# A minibinder against the TonB C-terminal domain

The target was a protein containing a TonB C-terminal domain, a fold known from nutrient uptake in Gram-negative bacteria.

Target sequence: MHLIDRIQPNYPPIARAVGVQGQVILRAIISRQGTIANLQVVSGHPMLVKAAVDAVKQWRYRPYVLNGQPVEVETQITVNFLLSGG

Starting binder, a helical protein of 93 residues: SSLRKALKAAEERLEKEFREHFSELFKEAKSDEQRIELIRSIIQSAKSEIILKIIVKALKKILRKIGRPDLEKKLDEIAEERKKKREEEEKNQ

Folding the sequences together gives this model.
């Protein structure tokens, strides 16, 4: 999997105030053009999921090629939220 | 004192912000199981006892507003479980 553009998620201010940390795990179809399609949440804290989804929707991958043809690929995406002083 | 009043005002402001955000999450909960899991996830993530107290206050207001004060007993149980776990961990550390 070759990720070309990775937009960093914004840590939600309320999640930071509560103290929420952790991983959001998403499942996505990477289209023949390398864009994110069919993005679904597998797991993650409810206060973090939207931020992860909003960022990952903008991600771009290099198209996956099989036998000379671009194909759709299902992938699992992990987004980490760690409190960093602030 | 003026410090005490400022801290009280900050807690009230934070409670309101928590309540508004949590309310949006509760709109998506379709079952009591989902509501209880949402409560548990928020309470277990609280970073301090002060934050936990503010969270519990906000969640109780939400439960009353959505017509489910019957779930406040479960909320209190979840909050108490978290407090006991933390106290045991501190004694054993």
């Amino acid at each position: 999997m070759h990720l070309i553009d990775r937009i960093q998620p914004n840590y939600p201010p309320i999640a930071r105030a509560v103290g929420v940390q952790g991983q959001v795990i998403l499942r996505a179809i990477i289209s023949r053009q390398g864009t994110i399609a069919n993005l679904q949440v597998v797991s993650g804290h409810p206060m973090l999921v939207k931020a992860a989804v909003d960022a990952v929707k903008q991600w771009r991958y290099r198209p996956y090629v099989l036998n000379g043809q671009p194909v759709e690929v299902e992938t699992q995406i992990t987004v980490n939220f760690l409190l960093s002083g602030g | 004192s003026s410090l005490r009043k400022a801290l009280k005002a900050a807690e009230e402001r934070l409670e309101k912000e928590f309540r508004e955000h949590f309310s949006e999450l509760f709109k998506e909960a379709k079952s009591d199981e989902q509501r209880i899991e949402l409560i548990r996830s928020i309470i277990q993530s609280a970073k301090s006892e002060i934050i936990l107290k503010i969270i519990v206050k906000a969640l109780k207001k939400i439960l009353r507003k959505i017509g489910r004060p019957d779930l406040e007993k479960k909320l209190d149980e979840i909050a108490e479980e978290r407090k006991k776990k933390r106290e045991e961990e501190e004694k054993n550390q």

The target's site comprised Ile14, Arg16, Ala17, Val18, Pro46 and Met47 in helices, and Pro12, Gly19, Val20 and His45 in loops. All structures here were computed, and every verdict on binding is a prediction drawn from them, not a measurement. Each design made swaps in the binder and was compared with the incumbent, the best design up to that point.

## Helix 1 and the serines of helix 2

The first design put arginine in place of Ala10 (helix 1) and isoleucine in place of Arg86 (helix 4), neither of which steadily touched the target. The predicted effect was strongly unfavorable for binding. No reliable complex emerged, a result the contacts did not explain.

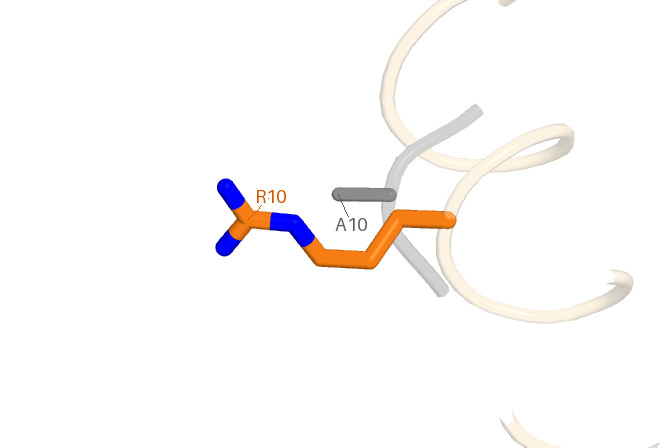
Arginine in place of Ala10, with the old side chain gray and the new orange; target residues, blue in the close-ups, lie too far away to appear here. The close-ups each come from a single predicted structure, whose polar contacts are dashed; only those that persist from model to model count as bonds in the text.

Leucine in place of Phe18 came with aspartate in place of Ser41. Phe18, in helix 1, lay against target Ile14, Ala17 and Val18; Ser41, in helix 2, touched target His45 and Pro46, with a backbone hydrogen bond to the histidine. When the pair was modeled, the complex was greatly destabilized. Its arrangement became uncertain, perhaps through lost packing or a charge beside the proline.

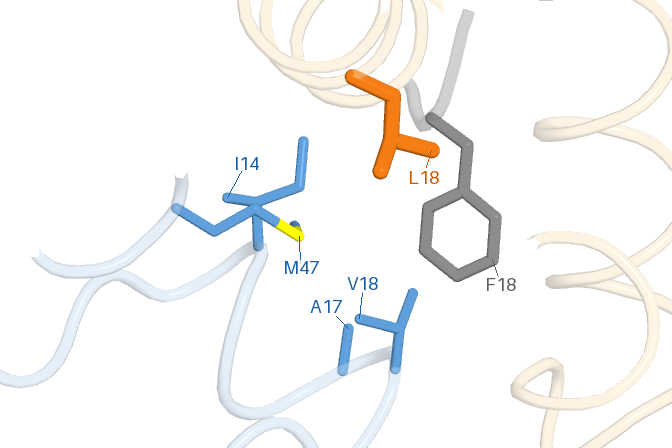
Leucine in place of Phe18, with target Ile14, Ala17, Val18 and Met47.

Within helix 1, phenylalanine went in place of Leu14, which grazed target Ala17, and alanine in place of Leu25, which rested on target Pro46. I read the prediction as a loss for binding. Phe14 reached target Ile14 and Ala17, Ala25 still met Pro46, and binder His21 and Ser41 gained contacts. However, binder Phe18 lost target Ala17, and Phe22 lost target Val18 and Met47, suggesting that central packing had loosened.

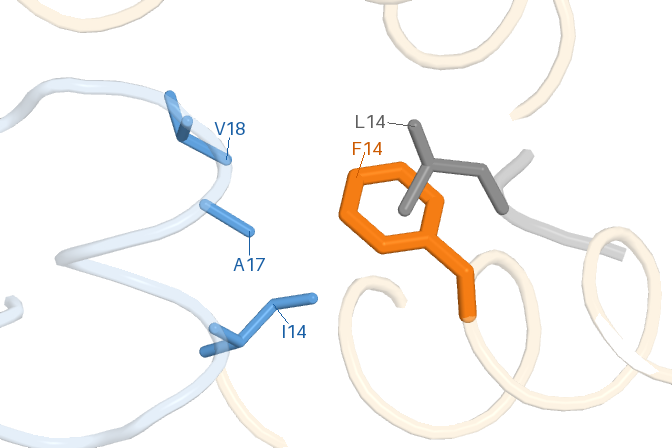
Phenylalanine in place of Leu14, with target Ile14, Ala17 and Val18.

Methionine in place of Phe18, the ring over target Ile14, Ala17 and Val18, accompanied alanine in place of Glu88, a helix 4 residue without steady target contact. The computed effect was unfavorable. The binder could not be placed reliably, and neither swap could be singled out.

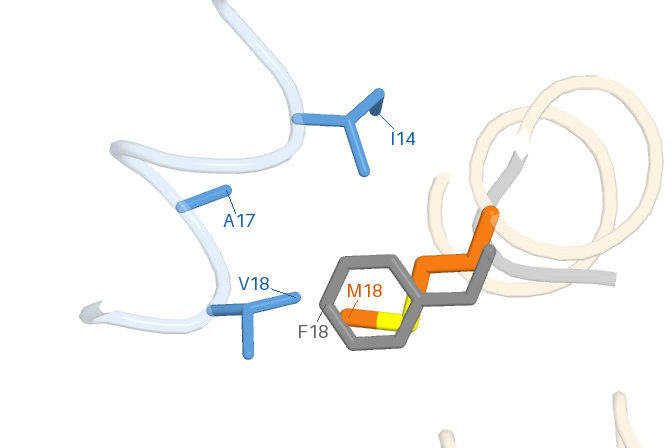
Methionine in place of Phe18, with target Ile14, Ala17 and Val18.

Asparagine went in place of Glu17, which brushed target Ile14, and aspartate in place of Ser45, which touched target Val20 and hydrogen-bonded to target His45. Modeling left the complex much less stable, with no dependable geometry. A carboxylate may have fitted poorly where a small hydroxyl had been.

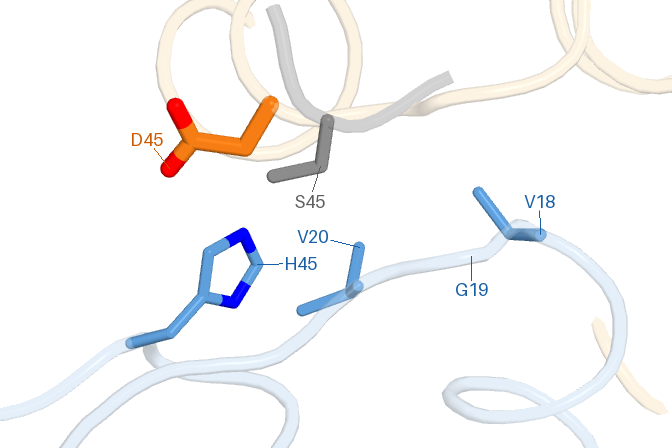
Aspartate in place of Ser45, with target Val18, Gly19, Val20 and His45.

## The surface around target Val18

Histidine in place of Phe18 was combined with threonine in place of Ile55 (helix 3); both old residues leaned on target Val18. To my eye, the prediction was a heavy loss. No clear binding mode remained, plausibly because both swaps brought polar atoms to a nonpolar surface.

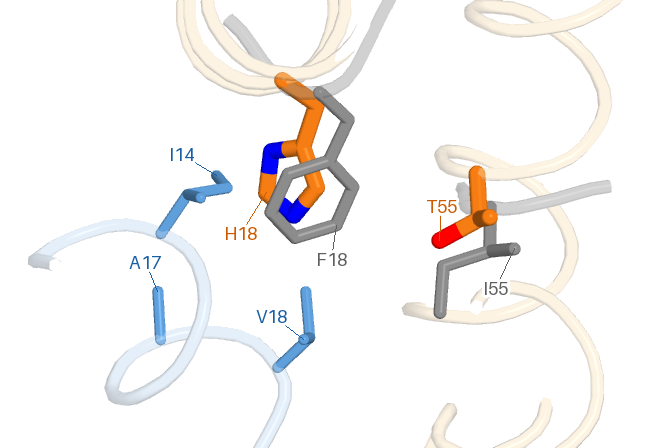
Histidine in place of Phe18 and threonine in place of Ile55, with target Ile14, Ala17 and Val18.

Tyrosine in place of Phe18, again facing target Ile14, Ala17 and Val18, came with valine in place of Leu38, the helix 2 contact to target Pro46. The expected effect on binding was very unfavorable. The model settled on no position; a buried hydroxyl or valine's shorter reach could have been responsible.

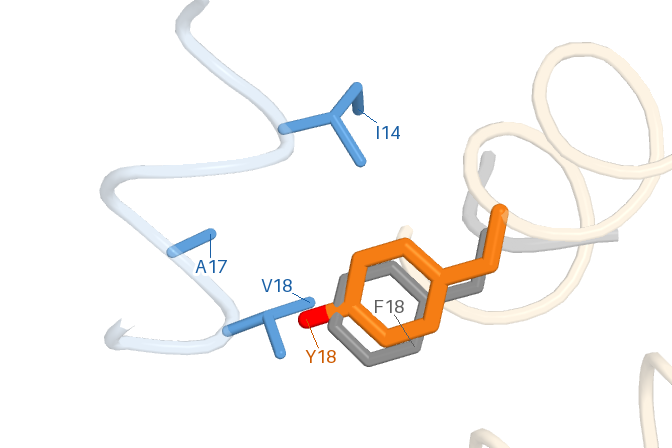
Tyrosine in place of Phe18, with target Ile14, Ala17 and Val18.

Leucine went in place of both Phe22 (helix 1), which covered target Val18 and Met47, and Ile42 (helix 2), which skimmed those residues and target His45. The modeled complex was severely weakened and its geometry doubtful. Both swaps were hydrophobic, so shape probably mattered too.

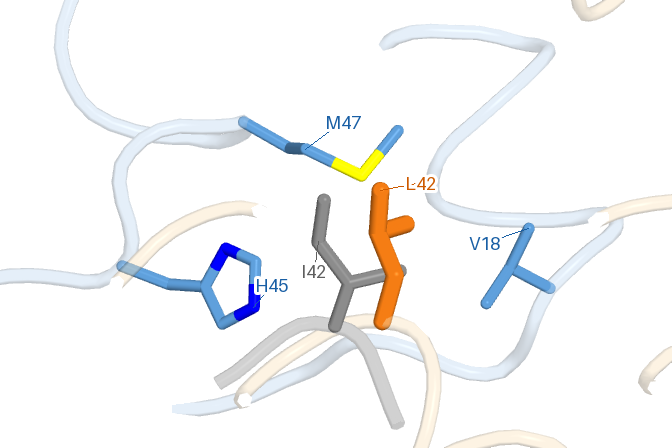
Leucine in place of Ile42, with target Val18, His45 and Met47.

Leucine in place of Phe18 returned, now with aspartate in place of Leu25, altering the contacts to target Ile14, Ala17, Val18 and Pro46. I took the computed result as a major loss. No trustworthy complex formed, perhaps because a proline ring offers nothing to repay a carboxylate for shedding water.

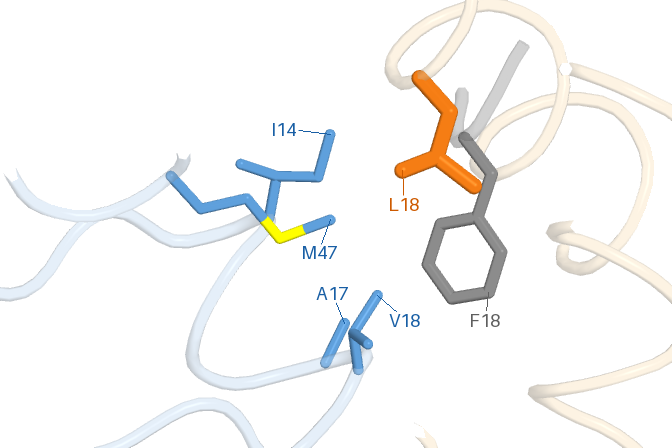
Leucine in place of Phe18, with target Ile14, Ala17, Val18 and Met47.

Valine in place of Phe22 joined arginine in place of Ile42, where the old side chains met or approached target Val18 and Met47. The predicted effect was sharply unfavorable. The binder's placement was unresolved, as might follow from removing a ring and adding charge at a greasy patch.

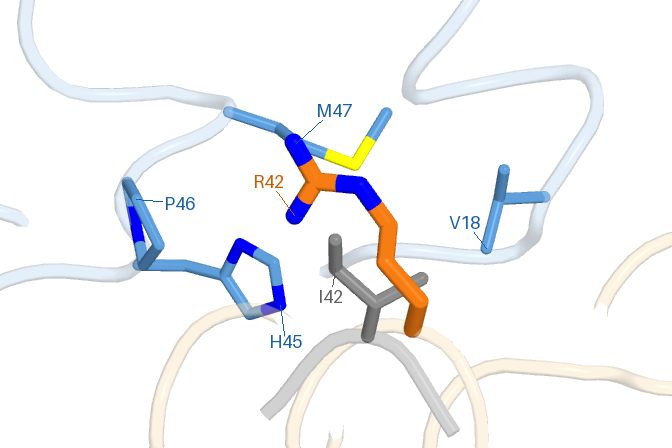
Arginine in place of Ile42, laid onto the earlier design's pose, with target Val18, His45, Pro46 and Met47.

## The flanks at target Ile14 and Met47

Helix 1 received aspartate in place of Glu17, which brushed target Ile14, and phenylalanine in place of His21, which lay on target Ile14 and Met47. When this was modeled, the complex was greatly stabilized, and the design became the incumbent. Phe21 kept the histidine's contacts and added target Pro12, while binder Leu25 gained target Met47. Asp17 stayed peripheral. The larger, nonpolar ring probably suited this hydrophobic patch, though the swaps were not separated.

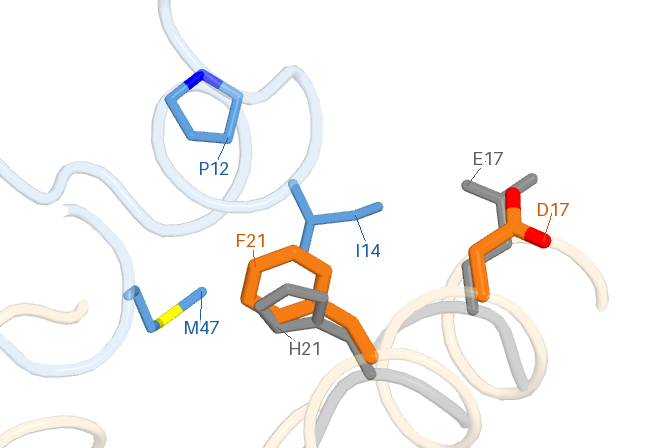
Phenylalanine in place of His21 and aspartate in place of Glu17, with target Pro12, Ile14 and Met47.

On that background, phenylalanine went in place of Leu38, against target Pro46, and leucine in place of Ile42, near target Val18, His45 and Met47. As I see it, the prediction was a large loss. Phe38 spread across target His45, Pro46 and Met47, but binder Ser45 lost its hydrogen bond to His45, Ser41 traded its backbone bond for a different one, and Phe21 left target Pro12. The added bulk may have shifted the binder.

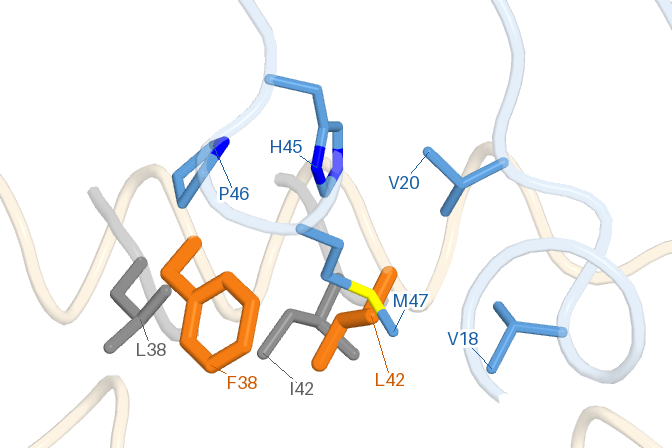
Phenylalanine in place of Leu38 and leucine in place of Ile42, with target Val18, Val20, His45, Pro46 and Met47.

Valine went in place of both Phe18 and Ile55, which shared target Val18. The computed effect was strongly unfavorable. The new valine at 18 touched only target Ile14, while Val55 kept its contact. Binder Ile42 closed on target Val18, but Phe21 lost target Pro12 and Leu25 lost target Met47, hinting that the shorter side chains had reseated helix 1.

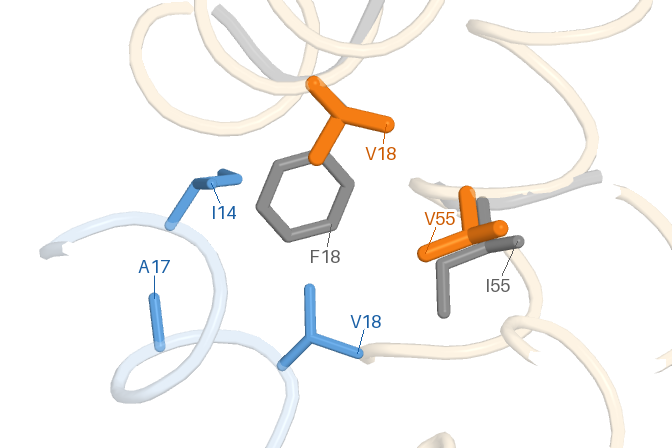
Valine in place of Phe18 and Ile55, with target Ile14, Ala17 and Val18.

Isoleucine in place of Leu14, which grazed target Ala17, accompanied phenylalanine in place of Ile42, just touching target Val18, His45 and Met47. In the model, the complex was badly destabilized and lacked a credible arrangement. Position 42 may have had no room for a ring.

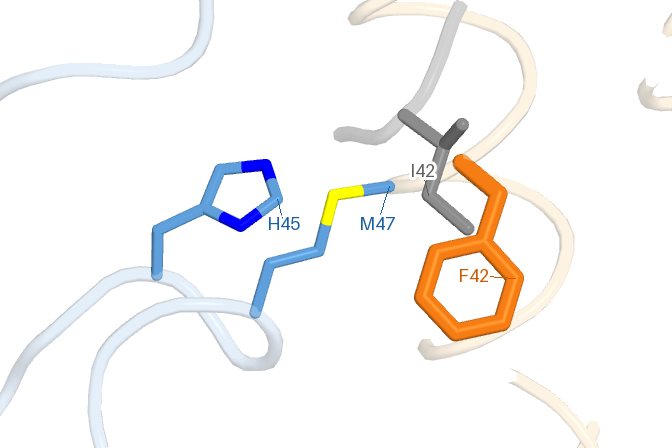
Phenylalanine in place of Ile42, with target His45 and Met47.

Lysine went in place of Leu25 and arginine in place of Leu38; both leucines met target Pro46, and Leu25 also Met47. I judged the prediction a severe loss. No convincing complex appeared, possibly because charges replaced hydrophobic cover near target Lys50.

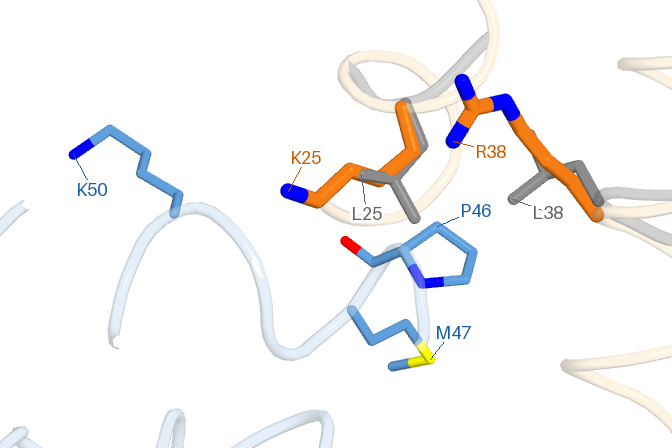
Lysine in place of Leu25 and arginine in place of Leu38, laid onto the earlier design's pose, with target Pro46, Met47 and Lys50.

## The face of the target's Ile14 helix

Tyrosine in place of Phe18, over target Ile14, Ala17 and Val18, was paired with lysine in place of Ala46, a loop residue skimming target Val18. The expected effect was very unfavorable, and the binding mode was undefined. Either the hydroxyl or the charge could have been unwelcome there.

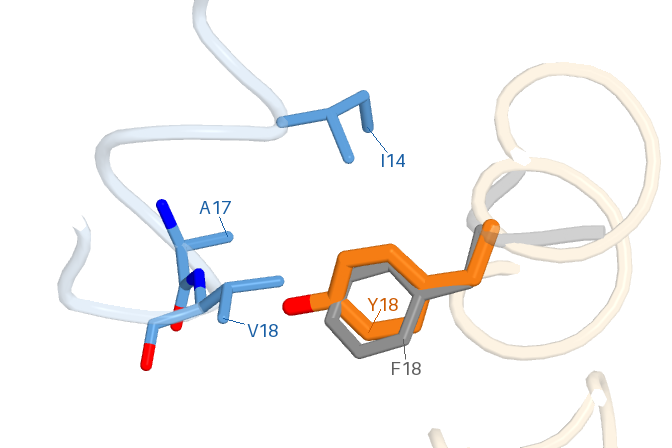
Tyrosine in place of Phe18, laid onto the earlier design's pose, with target Ile14, Ala17 and Val18.

Methionine in place of Phe18, at the same patch, came with arginine in place of Lys53, a helix 3 residue with no steady target contact. When these were modeled, the complex was stabilized, giving a new incumbent. Met18 touched only target Ile14, which binder Phe22 now also reached; Ser45 lost target Val20, and Arg53 stayed off the interface. Flexible methionine may have let the neighboring rings settle. Since it had fared worse alongside His21 and Ala88, any benefit seemed to depend on context.

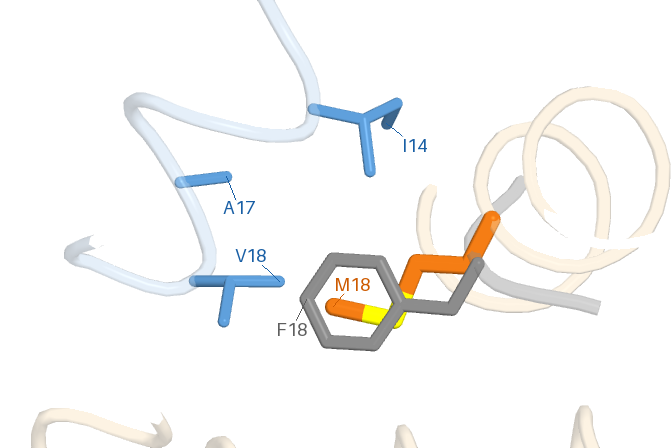
Methionine in place of Phe18, with target Ile14, Ala17 and Val18.

That design was the best overall, carrying Asp17, Met18, Phe21 and Arg53. Its interface was modeled with confidence, and its predicted binding was far better than the starting design's.

Final sequence: SSLRKALKAAEERLEKDMREFFSELFKEAKSDEQRIELIRSIIQSAKSEIILRIIVKALKKILRKIGRPDLEKKLDEIAEERKKKREEEEKNQ

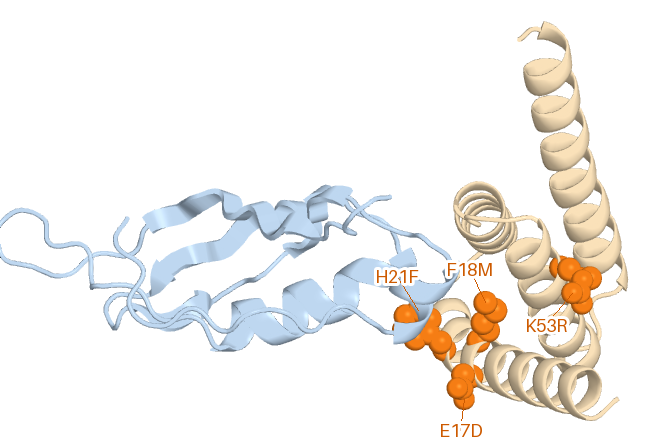
The final complex, target pale blue and binder pale orange, with side chains that differ from the start as orange spheres.

## What the target wants from a binder

The predictions favored a closely fitted hydrophobic face. Binder Phe21 and Phe22 covered target Ile14 and Met47, with Phe21 extending to Pro12. Position 18 suited phenylalanine or, beside Phe21 and with Arg53, methionine. Leucines at 25 and 38 covered target Pro46, and isoleucines at 51 and 55 covered target Val18.

Small serines at 41 and 45 supplied hydrogen bonds to target His45, while the backbone of binder Lys47 bonded to that of target Val18.

The predictions disfavored charge at binder positions 25, 38, 41, 42 and 45, polar rings or short branched side chains at 18, smaller residues at 22, and extra bulk at 38. Every design that replaced Ile42 also fared far worse. Because swaps always came in pairs, these preferences remained inferences.